Mutating an antibody Fv against a DUF2624 domain-containing protein

The target is a DUF2624 domain-containing protein from Bacillaceae, possibly just one domain of it.

Target sequence: MLKQLIRSRLYSSSPEEVVQYGRKYGVQISRGQAERLLAFIKKESIDPFSERDRSLTFKYVEKTIGQKEAQQADQLLKQLAKQYNLDHLL

Starting Fv, numbered sequentially along each chain: VH: EVQLLESGGGLVQPGGSLRLSCAVSGITSSNYAINWVRQAPGKGLEWIGIIADDGSTNYATWAKGRFTISRDNSKNTVYLQMNSLRAEDTAVYYCARIEIDDSKGELKILWGQGTLVTVSS VL: DIQMTQSPSSVSASVGDRVTITCQSSPSDWLLQVSWYQQKPGKAPKLLIYEASNLFSGVPSRFSGSGSGTDFTLTISSLQPEDFATYYCGGFDISRMTLTFGGGTKVEIK

Every structure and binding effect described here was predicted by computation, and none was measured.

The first candidate, VH Asp53Leu + VL Glu51Thr, left predicted binding about where it started. VH Asp53 in CDR-H2 had rested against the target's Met1, a contact leucine did not hold, while threonine in CDR-L2 settled against the target's Ser12, which glutamate had only grazed. Either both changes mattered little or they offset each other. The starting Fv remained the working design.

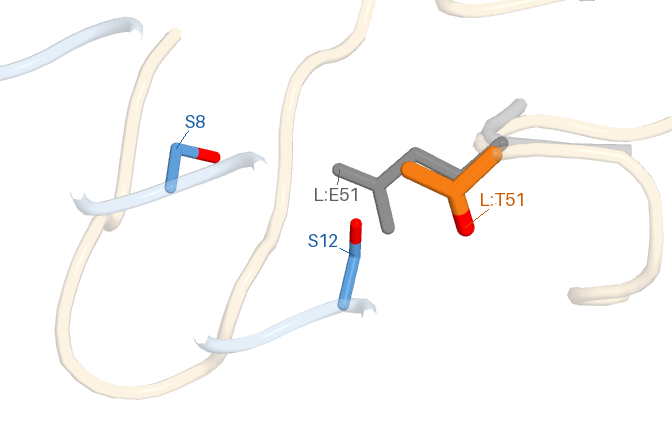
VL Glu51Thr beside target Ser8 and Ser12, with the old side chain gray, the new one orange and target residues blue. Dashes in these pictures mark polar contacts in a single prediction; the text follows the consensus of the predictions, so the two can differ.

VH Asn31Leu + VH Ile100Arg gave a predicted loss. VH Ile100 in CDR-H3 had lain against the target's Met1, Gln4 and Leu5. Arginine hydrogen-bonded to Gln4 but let go of Leu5, and VH Asp102 lost packing too. With VH position 31 hardly touching the target either way, the likelier cost was replacing hydrophobic contact with a charged group.

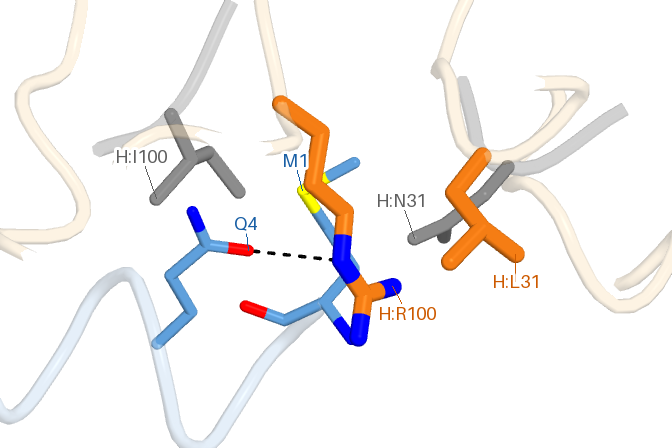
VH Ile100Arg and VH Asn31Leu near target Met1 and Gln4, with the old binder overlaid on the new pose.

VH Ala33Leu + VH Asp102Leu also came out as a predicted loss. Leucine at VH position 33 met the target's Met1 as alanine had. At VH position 102, leucine stayed against the target's Arg7 and Ser8 but gave up Gln4 and the salt bridge to Arg7. The backbone hydrogen bond from VH Glu106 to the target's Ser8 went as well.

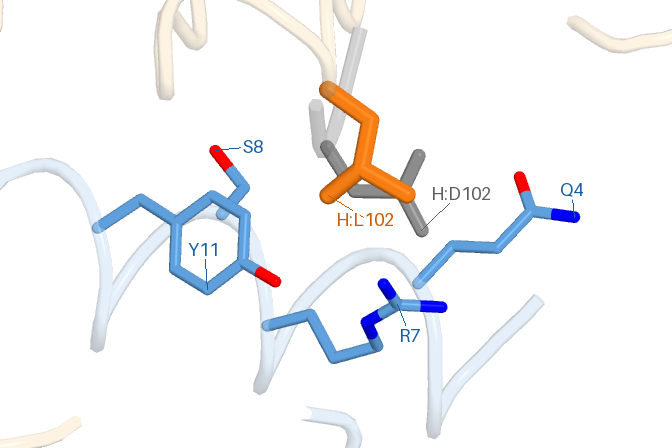
VH Asp102Leu with target Gln4, Arg7, Ser8 and Tyr11.

With VH Asp53Phe + VL Ile94Met, the predicted loss was large. Methionine in CDR-L3 kept isoleucine's contacts with the target's Leu5 and Arg9, but phenylalanine had no stable hold on Met1, and VH Leu107 slipped off the target's Leu5. These modest changes do not fully explain the size of the drop.

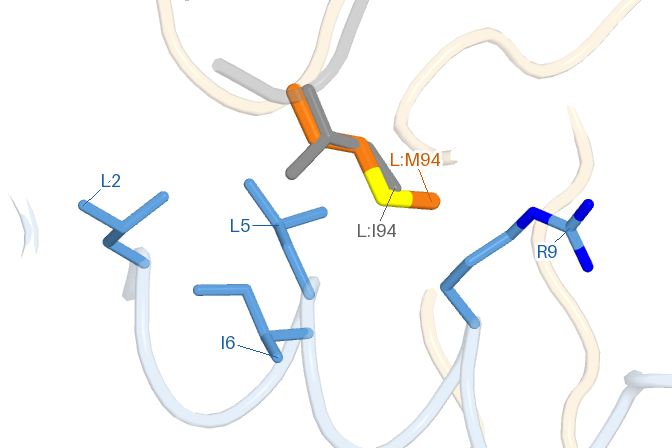
VL Ile94Met among target Leu2, Leu5, Ile6 and Arg9.

VH Tyr32Val + VH Asp102Thr made no appreciable difference to predicted binding and was not kept. VH position 32 only brushed the target's Met1 before and after. Threonine retained just the target's Gln4, so the Arg7 salt bridge appeared dispensable. Its absence alone therefore probably did not explain the earlier result with leucine at VH position 102.

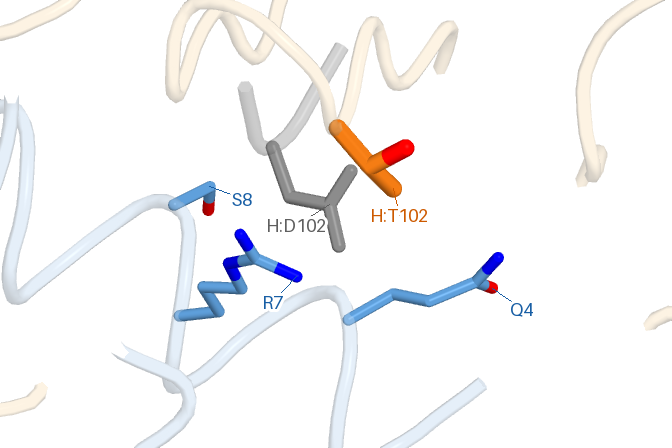
VH Asp102Thr next to target Gln4, Arg7 and Ser8.

A large predicted loss followed VH Asn31Ser + VL Phe92Pro, and the complex could not be modelled reliably. VH Asn31 had been peripheral, whereas VL Phe92 in CDR-L3 had pressed on the target's Leu5. Proline removes that aromatic surface and constrains the backbone, making it the more plausible cause.

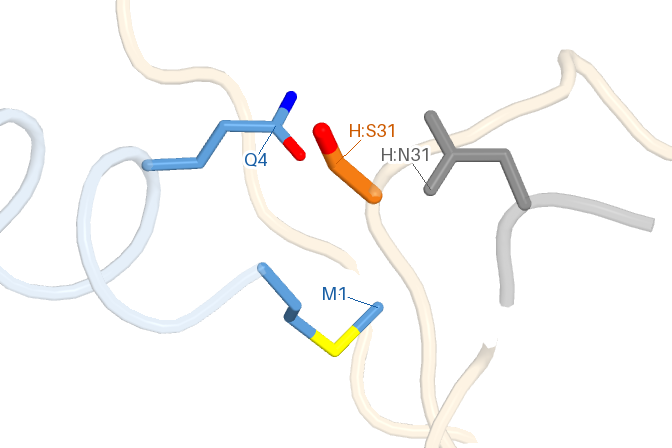
VH Asn31Ser near target Met1 and Gln4, with the variant overlaid on the earlier pose.

VH Lys104Tyr + VH Gly105Pro produced a predicted gain and became the working design. In CDR-H3, the lysine had made no lasting contact and the glycine very little. Now tyrosine lay against the target's Tyr11, and proline against Arg7, Ser8 and Tyr11. VH Asp102 lost its packing, but VL Gln33 gained a hydrogen bond to the backbone of the target's Ser8. The rings probably covered the helix better, and proline may have stiffened the loop, though their contributions could not be separated.

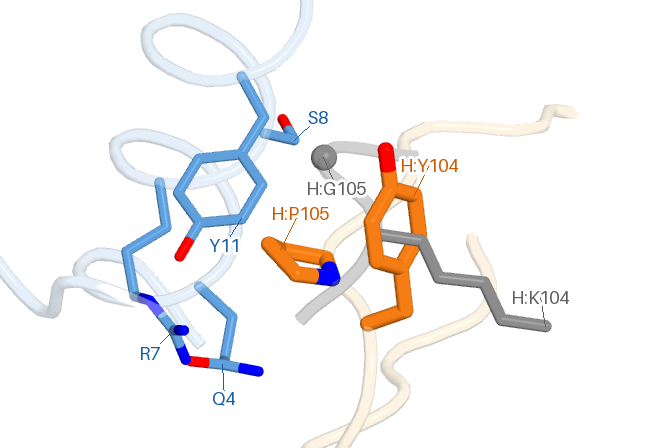
VH Gly105Pro and VH Lys104Tyr with target Gln4, Arg7, Ser8 and Tyr11, the old binder overlaid on the new pose.

VL Asp29Ser + VL Trp30Pro brought a predicted gain and was carried forward. Both CDR-L1 residues gave up hydrogen bonds to the target's Tyr84. Proline no longer packed against the target's Arg9, but kept the backbone hydrogen bond to it and still touched Tyr21 and Tyr84. The contacts do not account for the gain, although a more rigid loop might.

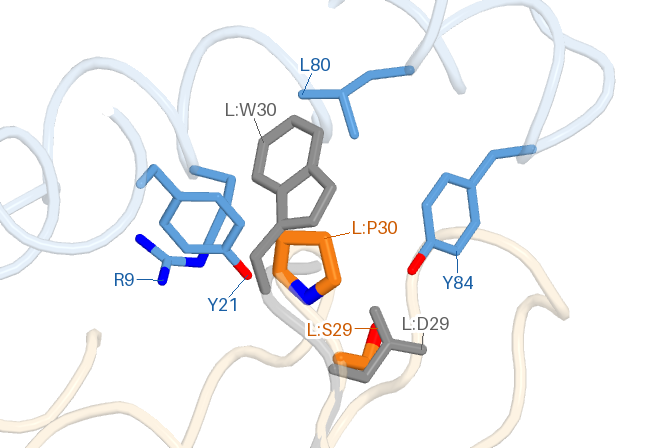
VL Trp30Pro and VL Asp29Ser facing target Arg9, Tyr21, Leu80 and Tyr84.

For VH Glu106Arg + VL Ile94Asp, the result was a large predicted loss with no trustworthy binding pose. VH Glu106 had only skimmed the target's Ser8, while VL Ile94 had covered Leu5 and Arg9. Burying a carboxylate against leucine is likely costly even with arginine nearby, although the charge reversal in VH could also have contributed.

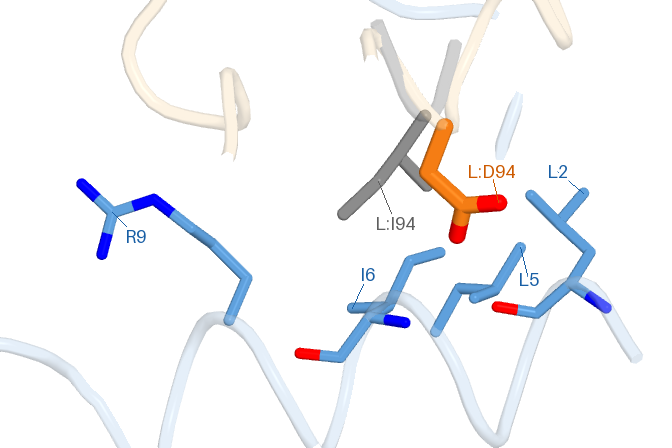
VL Ile94Asp by target Leu2, Leu5, Ile6 and Arg9, with the variant overlaid on the earlier pose.

VH Tyr104Asp + VL Pro30Ile led to a large predicted loss. Isoleucine actually added contact with the target's Leu80 and a backbone hydrogen bond to Tyr84. Aspartate, however, abandoned the target's Tyr11, while VH Pro105 came off Arg7 and VH Ile100 came off Gln4 and Leu5. This suggested that CDR-H3 had loosened without its aromatic anchor.

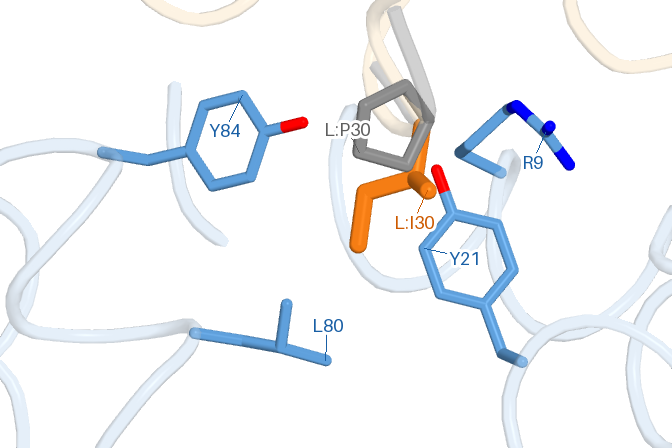
VL Pro30Ile with target Arg9, Tyr21, Leu80 and Tyr84.

VH Leu107Phe + VL Pro30Leu earned a predicted gain, and both joined the working design. Phenylalanine took over leucine's place on the target's Leu5. VL Leu30 kept proline's contacts, reached the target's Leu80 and added a backbone hydrogen bond to Tyr84, while VL Gln33 picked up another hydrogen bond to the target's Ser8. Better hydrophobic filling at either site could explain it. Isoleucine had made the same contacts at VL position 30, which pointed further toward VH Tyr104Asp as the previous candidate's problem.

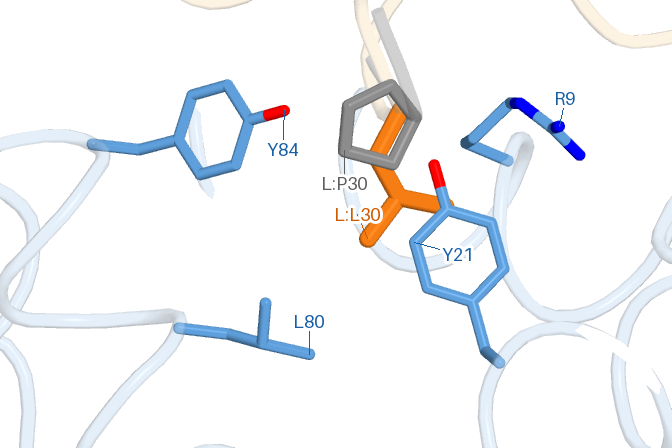
VL Pro30Leu with target Arg9, Tyr21, Leu80 and Tyr84.

Pairing VH Asp53Phe + VL Leu31Tyr caused a large predicted loss. The new rings still touched the target's Met1 and Tyr84, respectively, but VL Leu30 lost both its packing and its backbone hydrogen bond with Tyr84. Tyrosine may have crowded its neighbor. However, VH Asp53Phe had now appeared in two large predicted losses, so it was also suspect.

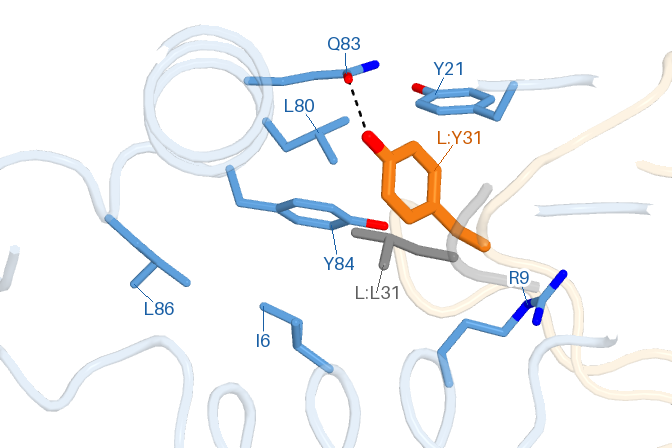
VL Leu31Tyr amid target Ile6, Arg9, Tyr21, Leu80, Gln83, Tyr84 and Leu86.

Predicted binding was essentially unchanged by VH Asn31Asp + VL Ser95Ile, so neither was adopted. VH position 31 stayed marginal. Isoleucine in CDR-L3 leaned on the target's Tyr84 and Leu86, where serine had just grazed Tyr84, but this extra hydrophobic contact brought no evident benefit.

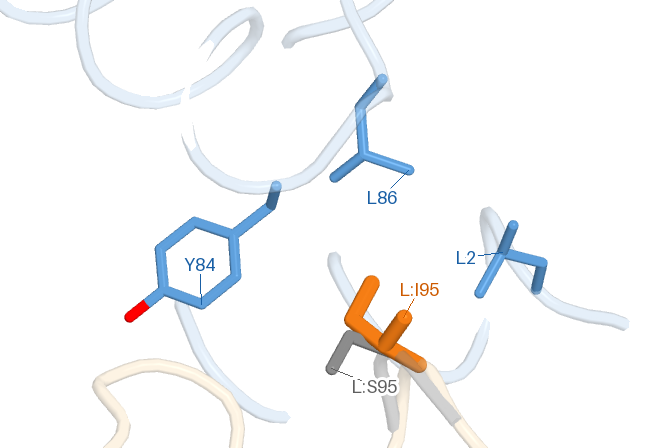
VL Ser95Ile near target Leu2, Tyr84 and Leu86.

VH Ile100Tyr + VH Tyr104Trp was neutral in the prediction and was set aside. VH Tyr100 kept the target's Gln4 and Leu5 and added Met1. VH Tyr104 had by then spanned the target's Tyr11 and Lys42, and tryptophan retained only Lys42. Larger aromatics seemed tolerated, perhaps through offsetting effects.

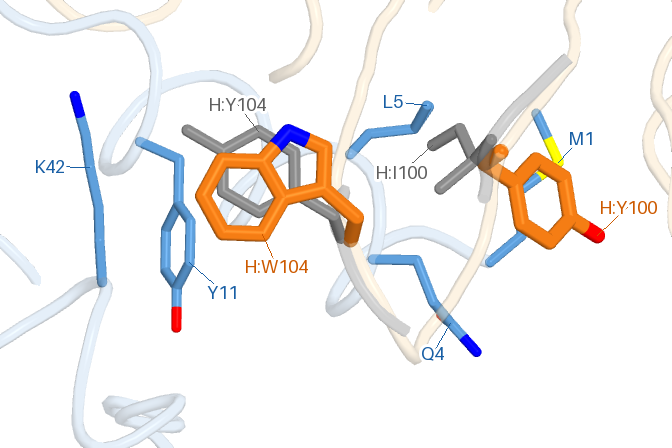
VH Ile100Tyr and VH Tyr104Trp with target Met1, Gln4, Leu5, Tyr11 and Lys42.

VH Tyr32Gly + VH Ile100Leu yielded neither a predicted gain nor a loss, and the working design stood. Leucine preserved contact with the target's Gln4 and Leu5 and reached Met1, as suits a conservative swap. Losing the ring at VH position 32, which scarcely met the target, apparently mattered little.

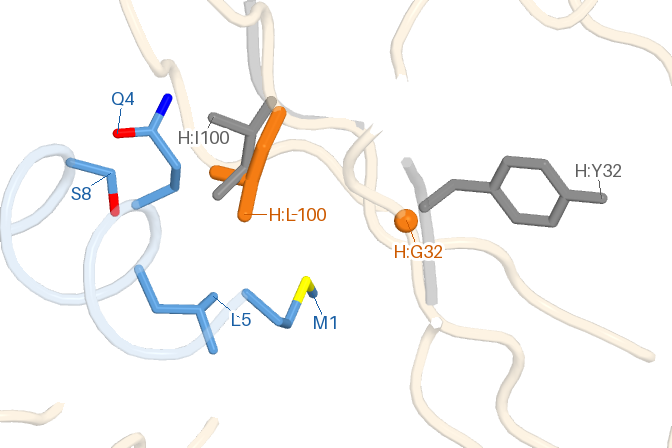
VH Ile100Leu and VH Tyr32Gly around target Met1, Gln4, Leu5 and Ser8.

A predicted loss came with VH Ile100Pro + VL Gln33Glu. Proline lost hold of the target's Gln4 and Leu5. Glutamate in CDR-L1 stayed against the target's Arg9 but made none of glutamine's hydrogen bonds to Ser8 and Ser12. Unlike an amide, a carboxylate cannot donate to a backbone carbonyl, so either mutation could have been responsible.

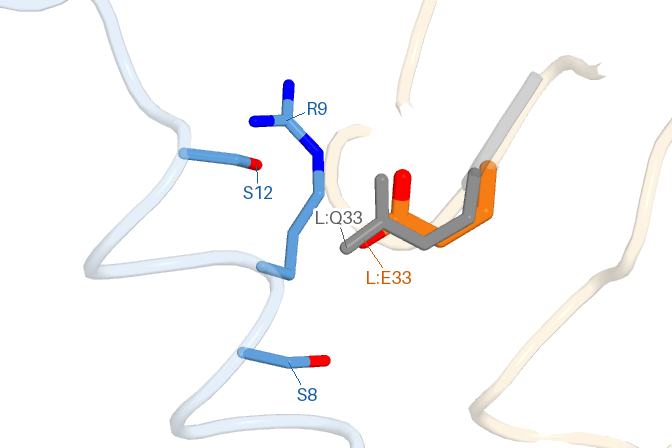
VL Gln33Glu beside target Ser8, Arg9 and Ser12.

VH Tyr104Lys + VL Phe92Asp suffered a large predicted loss, leaving no dependable model of the complex. Charges replaced the rings that had covered the target's Tyr11 and Lys42 on one side and Leu5 on the other. The starting Fv had docked with VH Lys104, so removing VL Phe92 was again the stronger suspect.

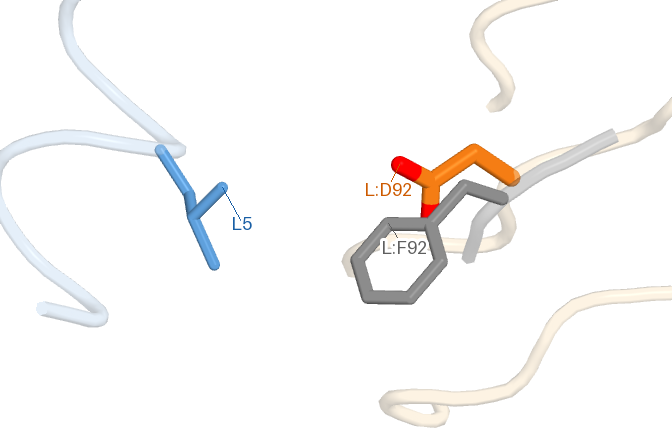
VL Phe92Asp next to target Leu5, with the variant overlaid on the earlier pose.

VH Ile100Phe + VL Leu31Gly registered a predicted loss. Phenylalanine touched the target's Met1, Gln4 and Leu5, just as the tolerated tyrosine and leucine had. Glycine gave up contact with the target's Tyr84 and probably made CDR-L1 more flexible, so it was the likelier cause.

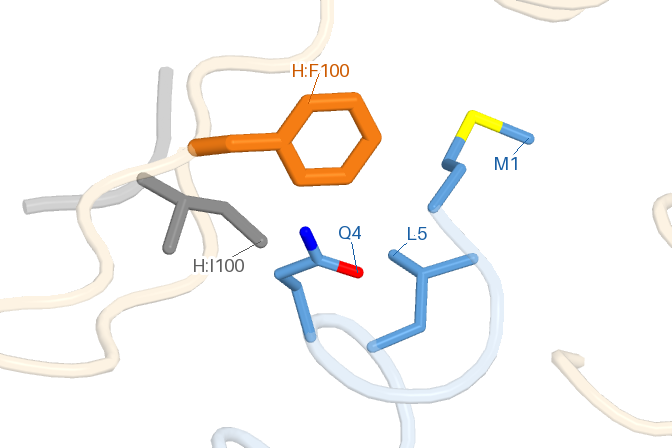
VH Ile100Phe against target Met1, Gln4 and Leu5.

The best design overall combined VH Lys104Tyr + VH Gly105Pro + VH Leu107Phe + VL Asp29Ser + VL Trp30Leu. It showed a large predicted gain over the starting Fv, with a confidently modelled interface.

Final sequence: VH: EVQLLESGGGLVQPGGSLRLSCAVSGITSSNYAINWVRQAPGKGLEWIGIIADDGSTNYATWAKGRFTISRDNSKNTVYLQMNSLRAEDTAVYYCARIEIDDSYPEFKILWGQGTLVTVSS VL: DIQMTQSPSSVSASVGDRVTITCQSSPSSLLLQVSWYQQKPGKAPKLLIYEASNLFSGVPSRFSGSGSGTDFTLTISSLQPEDFATYYCGGFDISRMTLTFGGGTKVEIK

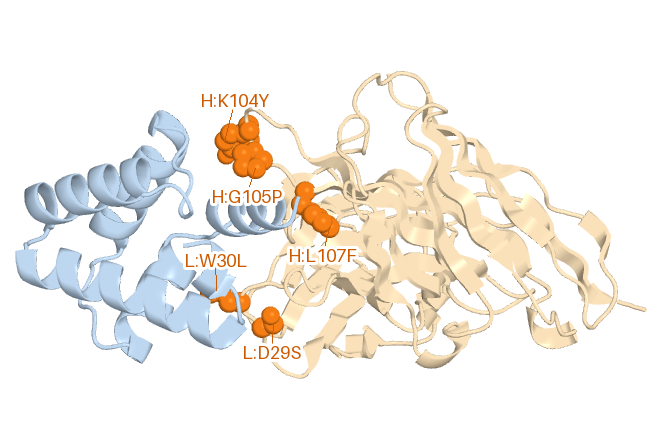
The final complex, with the target pale blue, the binder pale orange and side chains that differ from the start as orange spheres.

The predictions favor a hydrophobic cluster around the target's Leu5, supplied by VH Ile100 and Phe107 and VL Phe92, Ile94 and Met97, with leucine or tyrosine also tolerated at VH position 100. They favor an aromatic at VH position 104, beside VH Pro105, to cover the target's Arg7, Ser8, Tyr11 and Lys42. At the target's Tyr21, Leu80 and Tyr84, they favor the aliphatic VL Leu30 and Leu31, with CDR-L1 backbone hydrogen bonds to Arg9 and Tyr84. The target's Ser8 and Ser12 appear to suit the neutral amide of VL Gln33.

Since every mutation was tried in a pair, individual blame remains an inference. Still, the predictions argue against charge or proline in the Leu5 cluster, charge at VH position 104, phenylalanine at VH position 53, and tyrosine or glycine at VL position 31.